The surface this binder covers is part greasy, part charged. A helix offers leucine, phenylalanine, tyrosine and small glycine and serine positions. Beside it, a strand places an acidic residue close to a basic one, and a nearby loop exposes backbone that can hydrogen-bond. The target is a PH domain-containing protein from Mucilaginibacter, and the binder is a 94-residue minibinder. Every structure and every ranking here is computed, not measured: each verdict on binding is a prediction that rests on a modelled interface.

Target sequence: MAITAKRIPLVLKYFGESASEGAYTKIITEDNKHEYEELLHYLQSDEIPLIVCRLNTGDWTLLTTHRVLSMNSEGLRIMNHAELTYCDVDRKWEIANRARSLADFSKIVLRDVNNKTFTLTIEKGYPMGGFLNALSFIQGLFPKEK

Starting binder sequence: MKFKLEDNIKKKGQRVFMFTLNGKLYYMKVTIEKDDDPKSGKVKKARVELYGDSDFTPVKSPKVKVSFENGNPVITVSEDDDDEVTIRFIDDDD

On the target, the helix runs through L132, N133, S136, F137 and G140, the charged pair is D88 and R91, and the loop spans A99 to F105. The binder lays strands 1, 2 and 3 across them, with loops at the edges. Each candidate below is compared with the incumbent, the best design so far.

The first candidate carries F3W and Y26R. In the starting design, F3 on strand 1 packs against the target's Y14 and N133, while Y26 on strand 3 only grazes L102. Predicted binding is reduced. W3 leaves both of its old partners and rests on G16 instead, and R26 still only grazes L102. The bulkier tryptophan probably fits this spot less well than phenylalanine, though the two substitutions can't be separated. The starting design remains the incumbent.

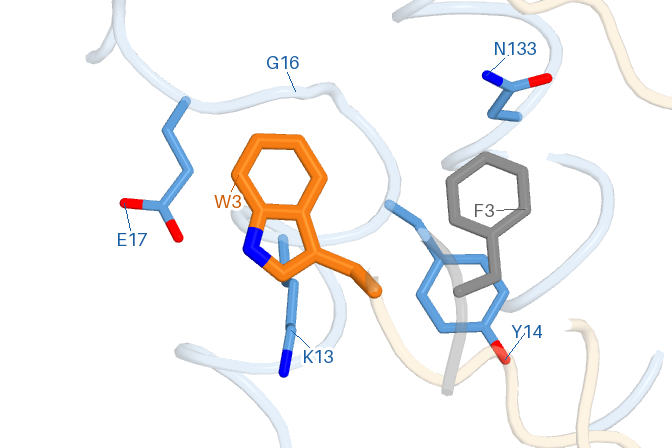
F3W in close-up, with the old side chain in gray, the new one in orange, and the target's K13, Y14, G16, E17 and N133 in blue. Dashes in these pictures mark polar contacts in a single prediction; the text counts only contacts that most of the models share.

D53F comes next, alone. D53 sits in a binder loop and has only slight contact with the target's L102. This candidate ranks far lower than the incumbent. F53 does gain packing against S101, but its neighbour S54 no longer packs on A99, and binder Y27 loses its hydrogen bond to R91. A large aromatic side chain may crowd this loop. The incumbent stands.

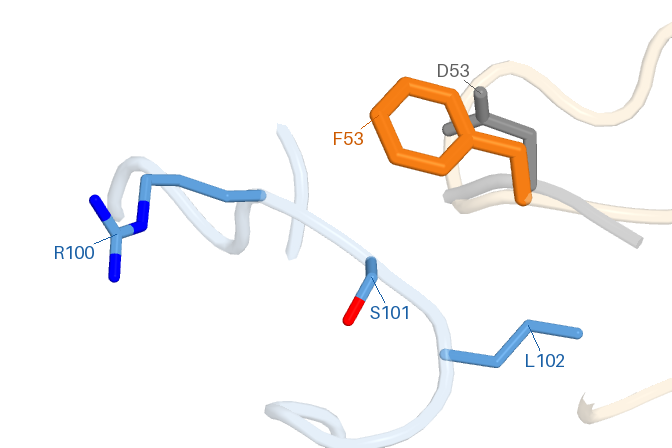
D53F in close-up, with the target's R100, S101 and L102.

Another candidate pairs N8Q with Y27E. N8, in a loop, lies near R7, G140 and L141 without firm contact. Y27, on strand 3, does much more: it hydrogen-bonds to D88 and R91 and packs on V89 and L102. The pair is inferior by the score. Q8 finds no steady partner. E27 forms a salt bridge with R91, but its negative charge also lies close to D88, and the packing on V89 and L102 is gone. Repulsion from D88 is a likely cost, although N8Q may share the blame. The incumbent is unchanged.

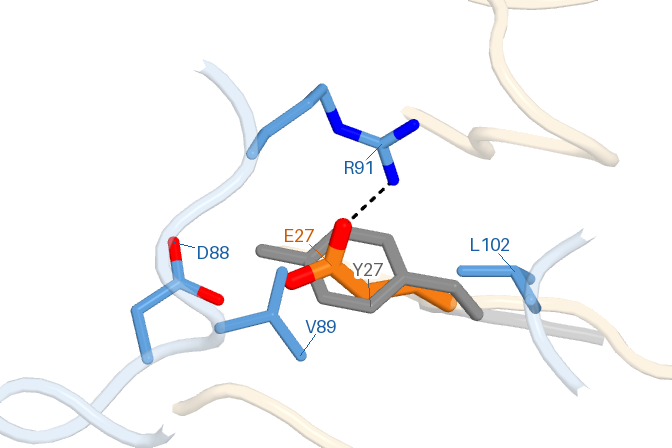
Y27E in close-up, with the target's D88, V89, R91 and L102.

I9L alters a loop residue that has no steady contact with the target. Predicted binding is unchanged. L9 has no steady contact either, and the one new feature is binder F56 packing on V89. Swapping one greasy side chain for another of the same size, away from the target, probably leaves little to gain or lose. The incumbent carries on.

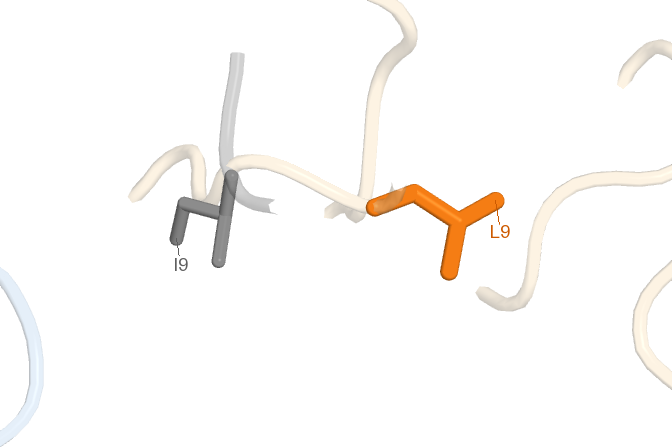
I9L in close-up, with the old binder laid onto the new pose and no target residue close enough to be drawn.

V16T is also tested alone. V16 lies in the middle of strand 2, where its side chain packs on D88 and L132 and its backbone hydrogen-bonds to S136. The candidate scores below the incumbent. T16 keeps D88 and the backbone bond but loses L132. Threonine is close to valine in size but more polar, which probably suits a leucine less. The incumbent keeps its place.

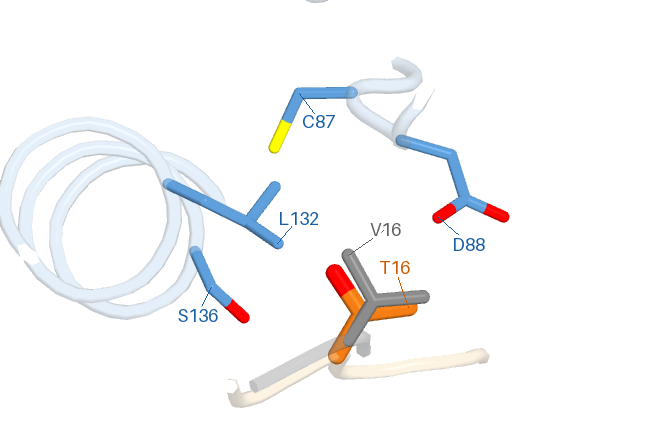
V16T in close-up, with the target's C87, D88, L132 and S136.

The next candidate combines V16A, at that same position, with L25M on strand 3, where L25 packs on L102 and A103. Predicted binding is improved, and this design becomes the incumbent. A16 keeps all of valine's contacts: D88, L132 and the backbone bond to S136. M25 still packs on L102 and now also on G125 and Y126. Methionine's longer, flexible side chain may help it reach them, but the two changes arrive together and neither can be credited alone.

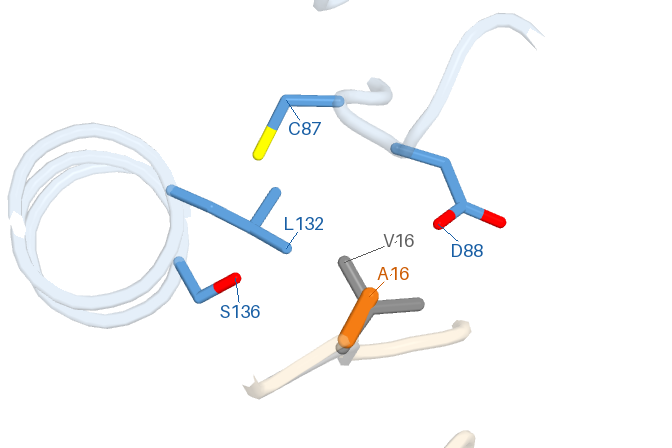
V16A in close-up, with the target's C87, D88, L132 and S136.

A16Y and S54H are then made on the new incumbent. A16 has the contacts just described. S54, in a loop, uses its side chain to hydrogen-bond to the backbone of A99, and it packs on A99, S101 and F105. The result is weaker predicted binding. Y16 packs on Y86 and D88 but gives up L132 and the backbone bond to S136. H54 bonds to the backbone of R100 and loses its packing. Tyrosine's bulk may be too much for position 16, though S54H could also contribute. Neither substitution is kept.

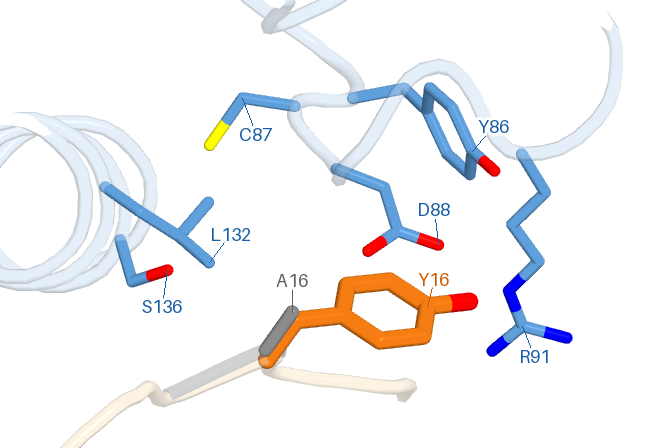
A16Y in close-up, with the target's Y86, C87, D88, R91, L132 and S136.

Q14I and G52I follow. Q14, on strand 2, hydrogen-bonds to Q139 through its backbone, and G52, in a loop, lies beside L102 with little contact. This pair ranks lower. I14 keeps the backbone bond, and I52 still only brushes L102. Elsewhere, binder L5 loses Y14 and M25 loses Y126, while F3 gains F137. These mixed shifts don't explain the drop clearly. The incumbent holds.

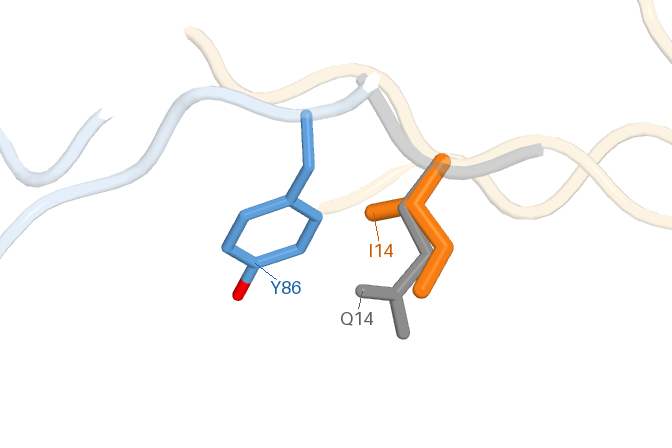
Q14I in close-up, with the target's Y86.

Q14F tests the same strand 2 position by itself, starting from the same backbone bond to Q139. By the score, it is level with the incumbent. F14 keeps that bond and adds packing on Y86 and D88, yet binder K29 loses its salt bridge with D88 and Y27 its hydrogen bond to R91. The new aromatic packing may simply be offset by the lost polar contacts. The incumbent is not replaced.

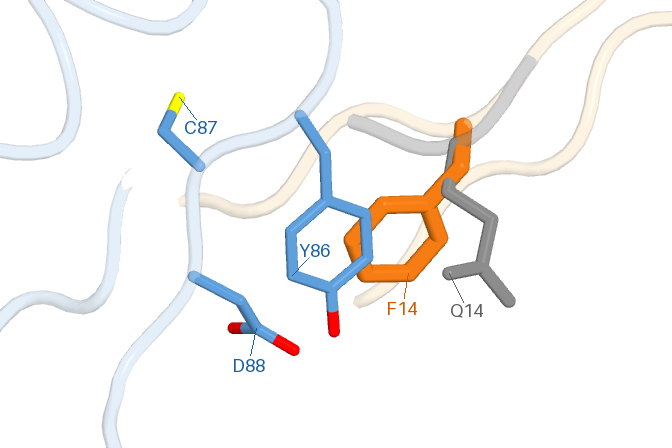
Q14F in close-up, with the target's Y86, C87 and D88.

E6L is paired with M25L. E6, on strand 1, skirts L10, Y14 and F137, while M25 packs on L102, G125 and Y126. Together they are predicted to weaken binding. L6 has no steady contact, and L25 returns to L102 and A103, leaving G125 and Y126. Leucine's shorter reach is a plausible part of the loss, but E6L is not ruled out. Both are dropped.

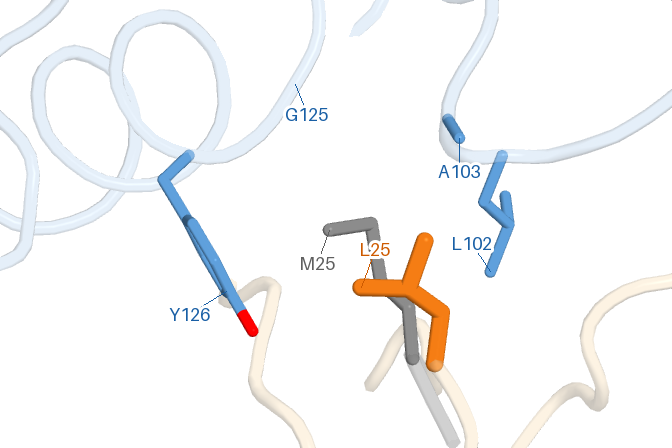
M25L in close-up, with the target's L102, A103, G125 and Y126.

K29N and F56Y change two residues near the charged pair. K29, on strand 3, forms a salt bridge with D88 despite lying close to the like-charged R91. F56, in a loop, packs on R91, I95 and F105. The candidate scores below the incumbent. N29 has a hydrogen bond to D88 in place of the salt bridge. Y56 keeps I95 and bonds to the backbone of A99, but loses R91 and F105. Asparagine's lack of charge probably weakens the attraction to D88, and F56Y may add to the loss. The incumbent remains.

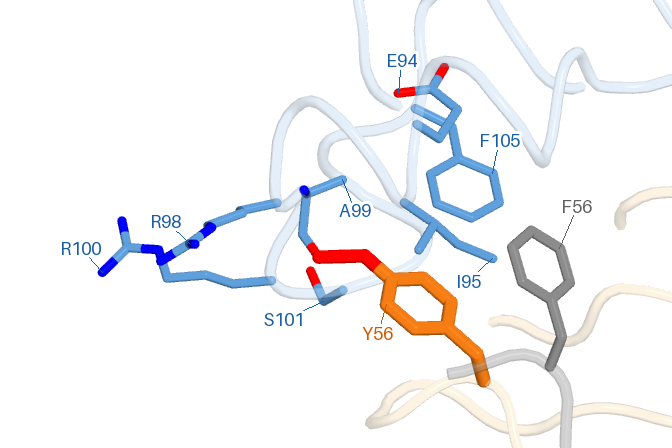
F56Y in close-up, with the target's E94, I95, R98, A99, R100, S101 and F105.

With R15T and M25I, the old contacts are R15 on S136 and Q139, from strand 2, and M25 on L102, G125 and Y126. Predicted binding is about the same. T15 barely reaches S136, and I25 packs on L102 and A103. The whole binder also shifts on the target, so the contacts can't show what each substitution does. Neither is carried forward.

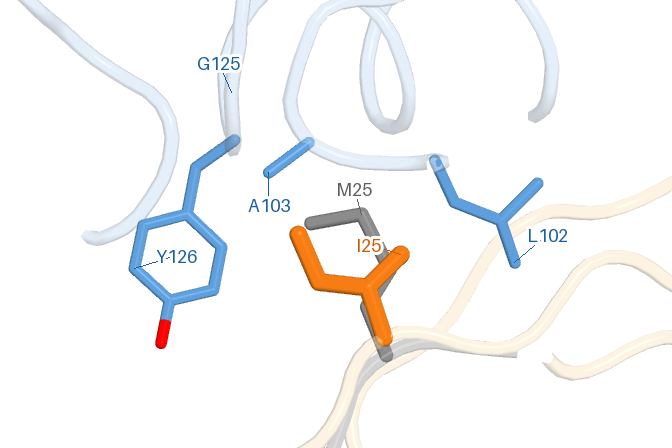
M25I in close-up, with the target's L102, A103, G125 and Y126.

Strand 1 changes twice in the next candidate, with K4E and E6P. K4 has no steady contact, and E6 still only skirts L10, Y14 and F137. This pair is superior by the score and becomes the incumbent. E4 makes a backbone hydrogen bond to Y14, and P6 packs on F137 and L141. Nearby, binder N8 now hydrogen-bonds to the backbones of G140 and L141. Proline's compact, nonpolar ring probably suits F137 and L141 better than a charged glutamate, but the credit belongs to the pair.

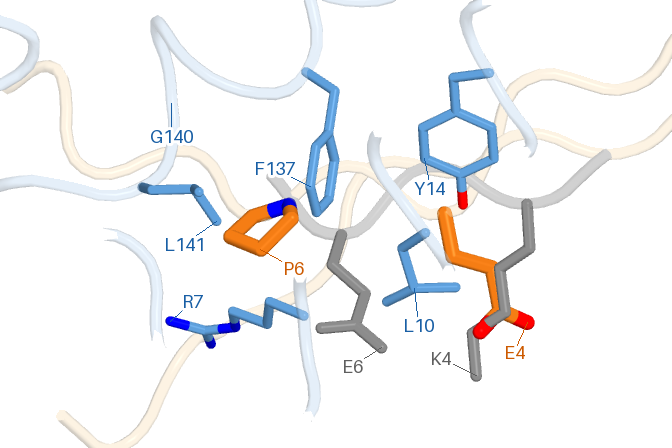
E6P and K4E in close-up, with the target's R7, L10, Y14, F137, G140 and L141.

K2R and F3I stay on strand 1. K2 lies near K13 and Y14 without firm contact, and F3 packs on Y14 and N133. Predicted binding is reduced. R2 behaves much as K2 did, while I3 keeps Y14 but loses N133. Isoleucine lacks the broad aromatic ring, which may explain the thinner packing. The incumbent is kept.

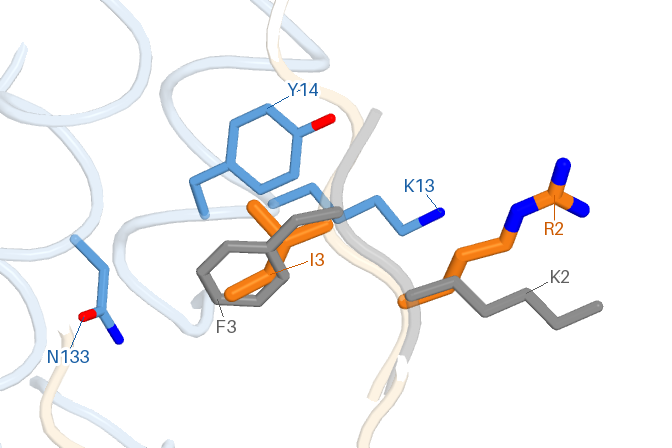
F3I and K2R in close-up, with the target's K13, Y14 and N133.

I32L is a single change on strand 3, at a residue without steady target contact. It neither raises nor lowers the ranking. L32 makes no contact of its own, though binder Y51 loses a hydrogen bond to R91. As at position 9, a conservative swap away from the target probably matters little. The incumbent continues.

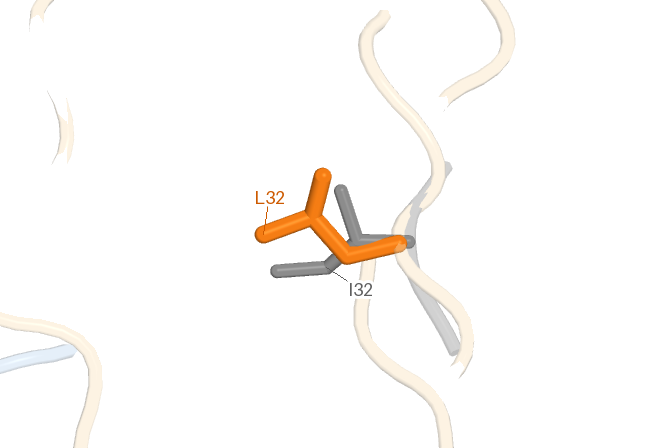
I32L in close-up, with no target residue close enough to be drawn.

M25F and E49D are next. M25 now packs on L102, A103 and Y126, and E49, on strand 4, has a salt bridge with R91. The candidate ranks about level with the incumbent. F25 keeps those partners and adds G125. D49 loses its hold on R91, probably because aspartate is shorter, and Y27 loses R91 as well. Gains and losses may balance here. The incumbent stays.

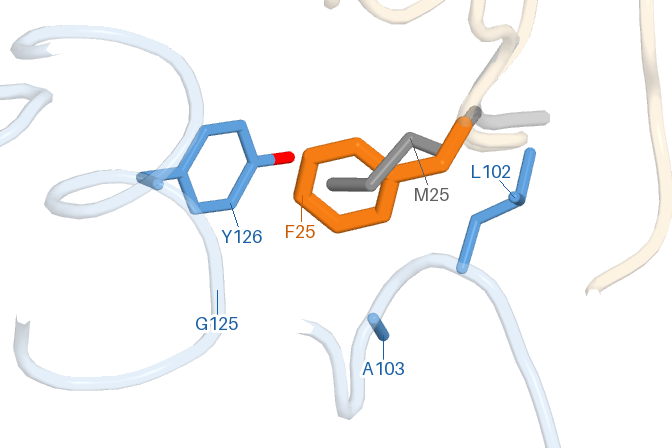
M25F in close-up, with the target's L102, A103, G125 and Y126.

Y27E returns, this time with K10Y. K10, in a loop, forms a salt bridge with E145, while Y27 hydrogen-bonds to D88 and R91 and packs on both, as well as on V89 and L102. Predicted binding falls a long way. Y10 finds no steady partner. E27 again bridges to R91 while sitting close to D88, so repulsion is again a likely cost, alongside the lost K10 charge pairing. Both substitutions are discarded.

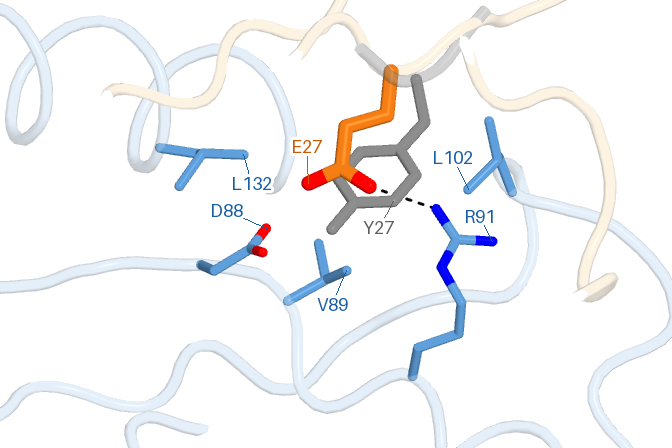
Y27E in close-up, with the target's D88, V89, R91, L102 and L132.

F17L acts alone on strand 2, where F17 packs on S136. The substitution is predicted to strengthen binding, and the design carrying it becomes the incumbent. L17 packs on N133 instead, and the backbone of binder D93 gains a hydrogen bond to R7. Some contacts are lost, including M18 on F105. The smaller leucine may fit better, but the contacts alone don't settle why.

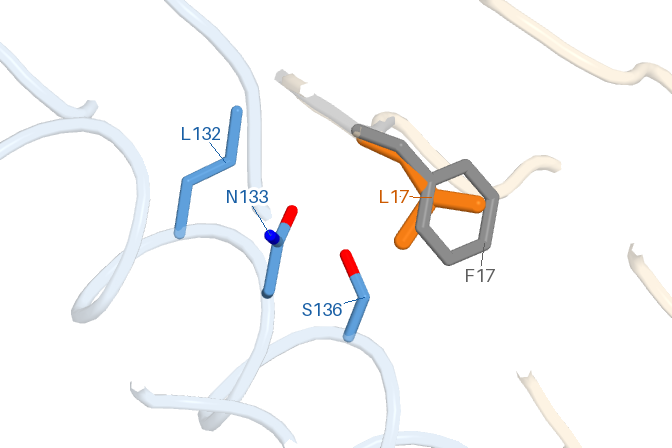
F17L in close-up, with the target's L132, N133 and S136.

The last candidate has Y26E and E49Q. Y26 touches L102 only lightly, and E49 now does the same with R91. It ranks far below the incumbent. E26 stays at the edge of L102, and Q49 has no steady contact. Binder Q14 loses Y86, and S54 loses its bond to the backbone of A99. A charged side chain is probably a poor match for L102, though E49Q may also contribute. The incumbent is unchanged.

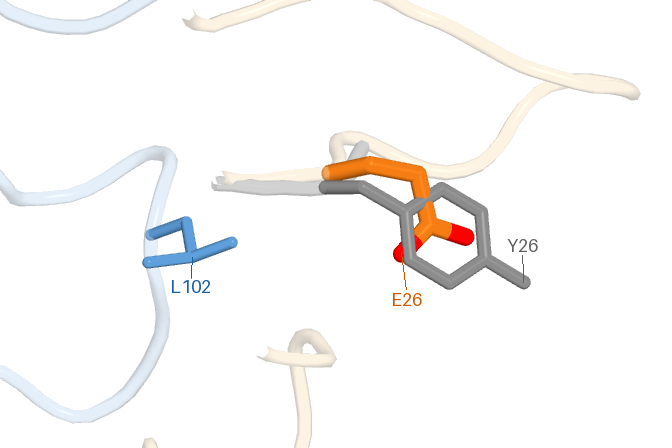
Y26E in close-up, with the target's L102.

The best design overall is therefore the starting binder with K4E, E6P, V16A, F17L and L25M. It ranks far above the start, and its interface is modelled with confidence.

Final binder sequence: MKFELPDNIKKKGQRALMFTLNGKMYYMKVTIEKDDDPKSGKVKKARVELYGDSDFTPVKSPKVKVSFENGNPVITVSEDDDDEVTIRFIDDDD

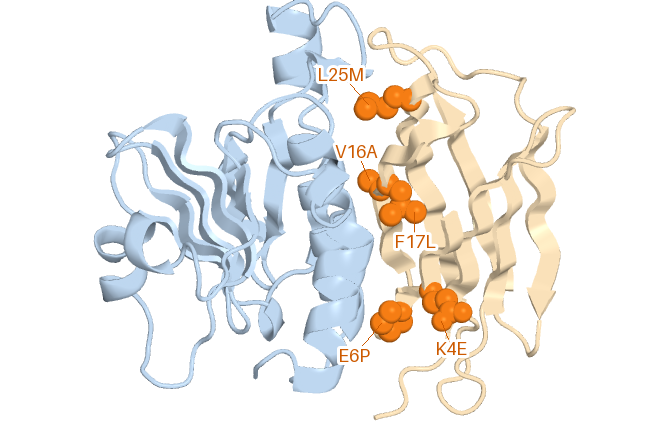
The whole final complex, with the target in pale blue, the binder in pale orange, and the side chains that differ from the start shown as orange spheres.

What does this target want from a binder? The predictions favor a strand 2 that lies close to the helix. Position 16 does best with a small, nonpolar side chain: alanine is in the best design, threonine alone costs predicted binding, and tyrosine does so in company. At position 17, leucine beats phenylalanine in a clean comparison. M18 packs on L102, G129 and L132 throughout.

On strand 3, position 25 needs a greasy side chain that covers L102, and methionine can also reach Y126. Phenylalanine and isoleucine hold level in pairs, so the preference is not strict. Y27 suits D88, V89 and L102 through both its ring and its polarity, and K29 supplies the positive charge that D88 calls for. Glutamate at 27 ranks lower both times, though never alone.

On strand 1, phenylalanine at position 3 looks better than tryptophan or isoleucine, and E4 with P6 is favored as a pair. At the edges, N8 and S54 bond to exposed target backbone, F56 packs on R91, I95 and F105, and D92 forms a salt bridge with R7.

The things to avoid are negative charge beside D88, a bulky aromatic at position 53, and, more tentatively, charged side chains at position 26 beside L102. Positions 9 and 32, away from the target, tolerate a swap from isoleucine to leucine but offer no predicted gain from it.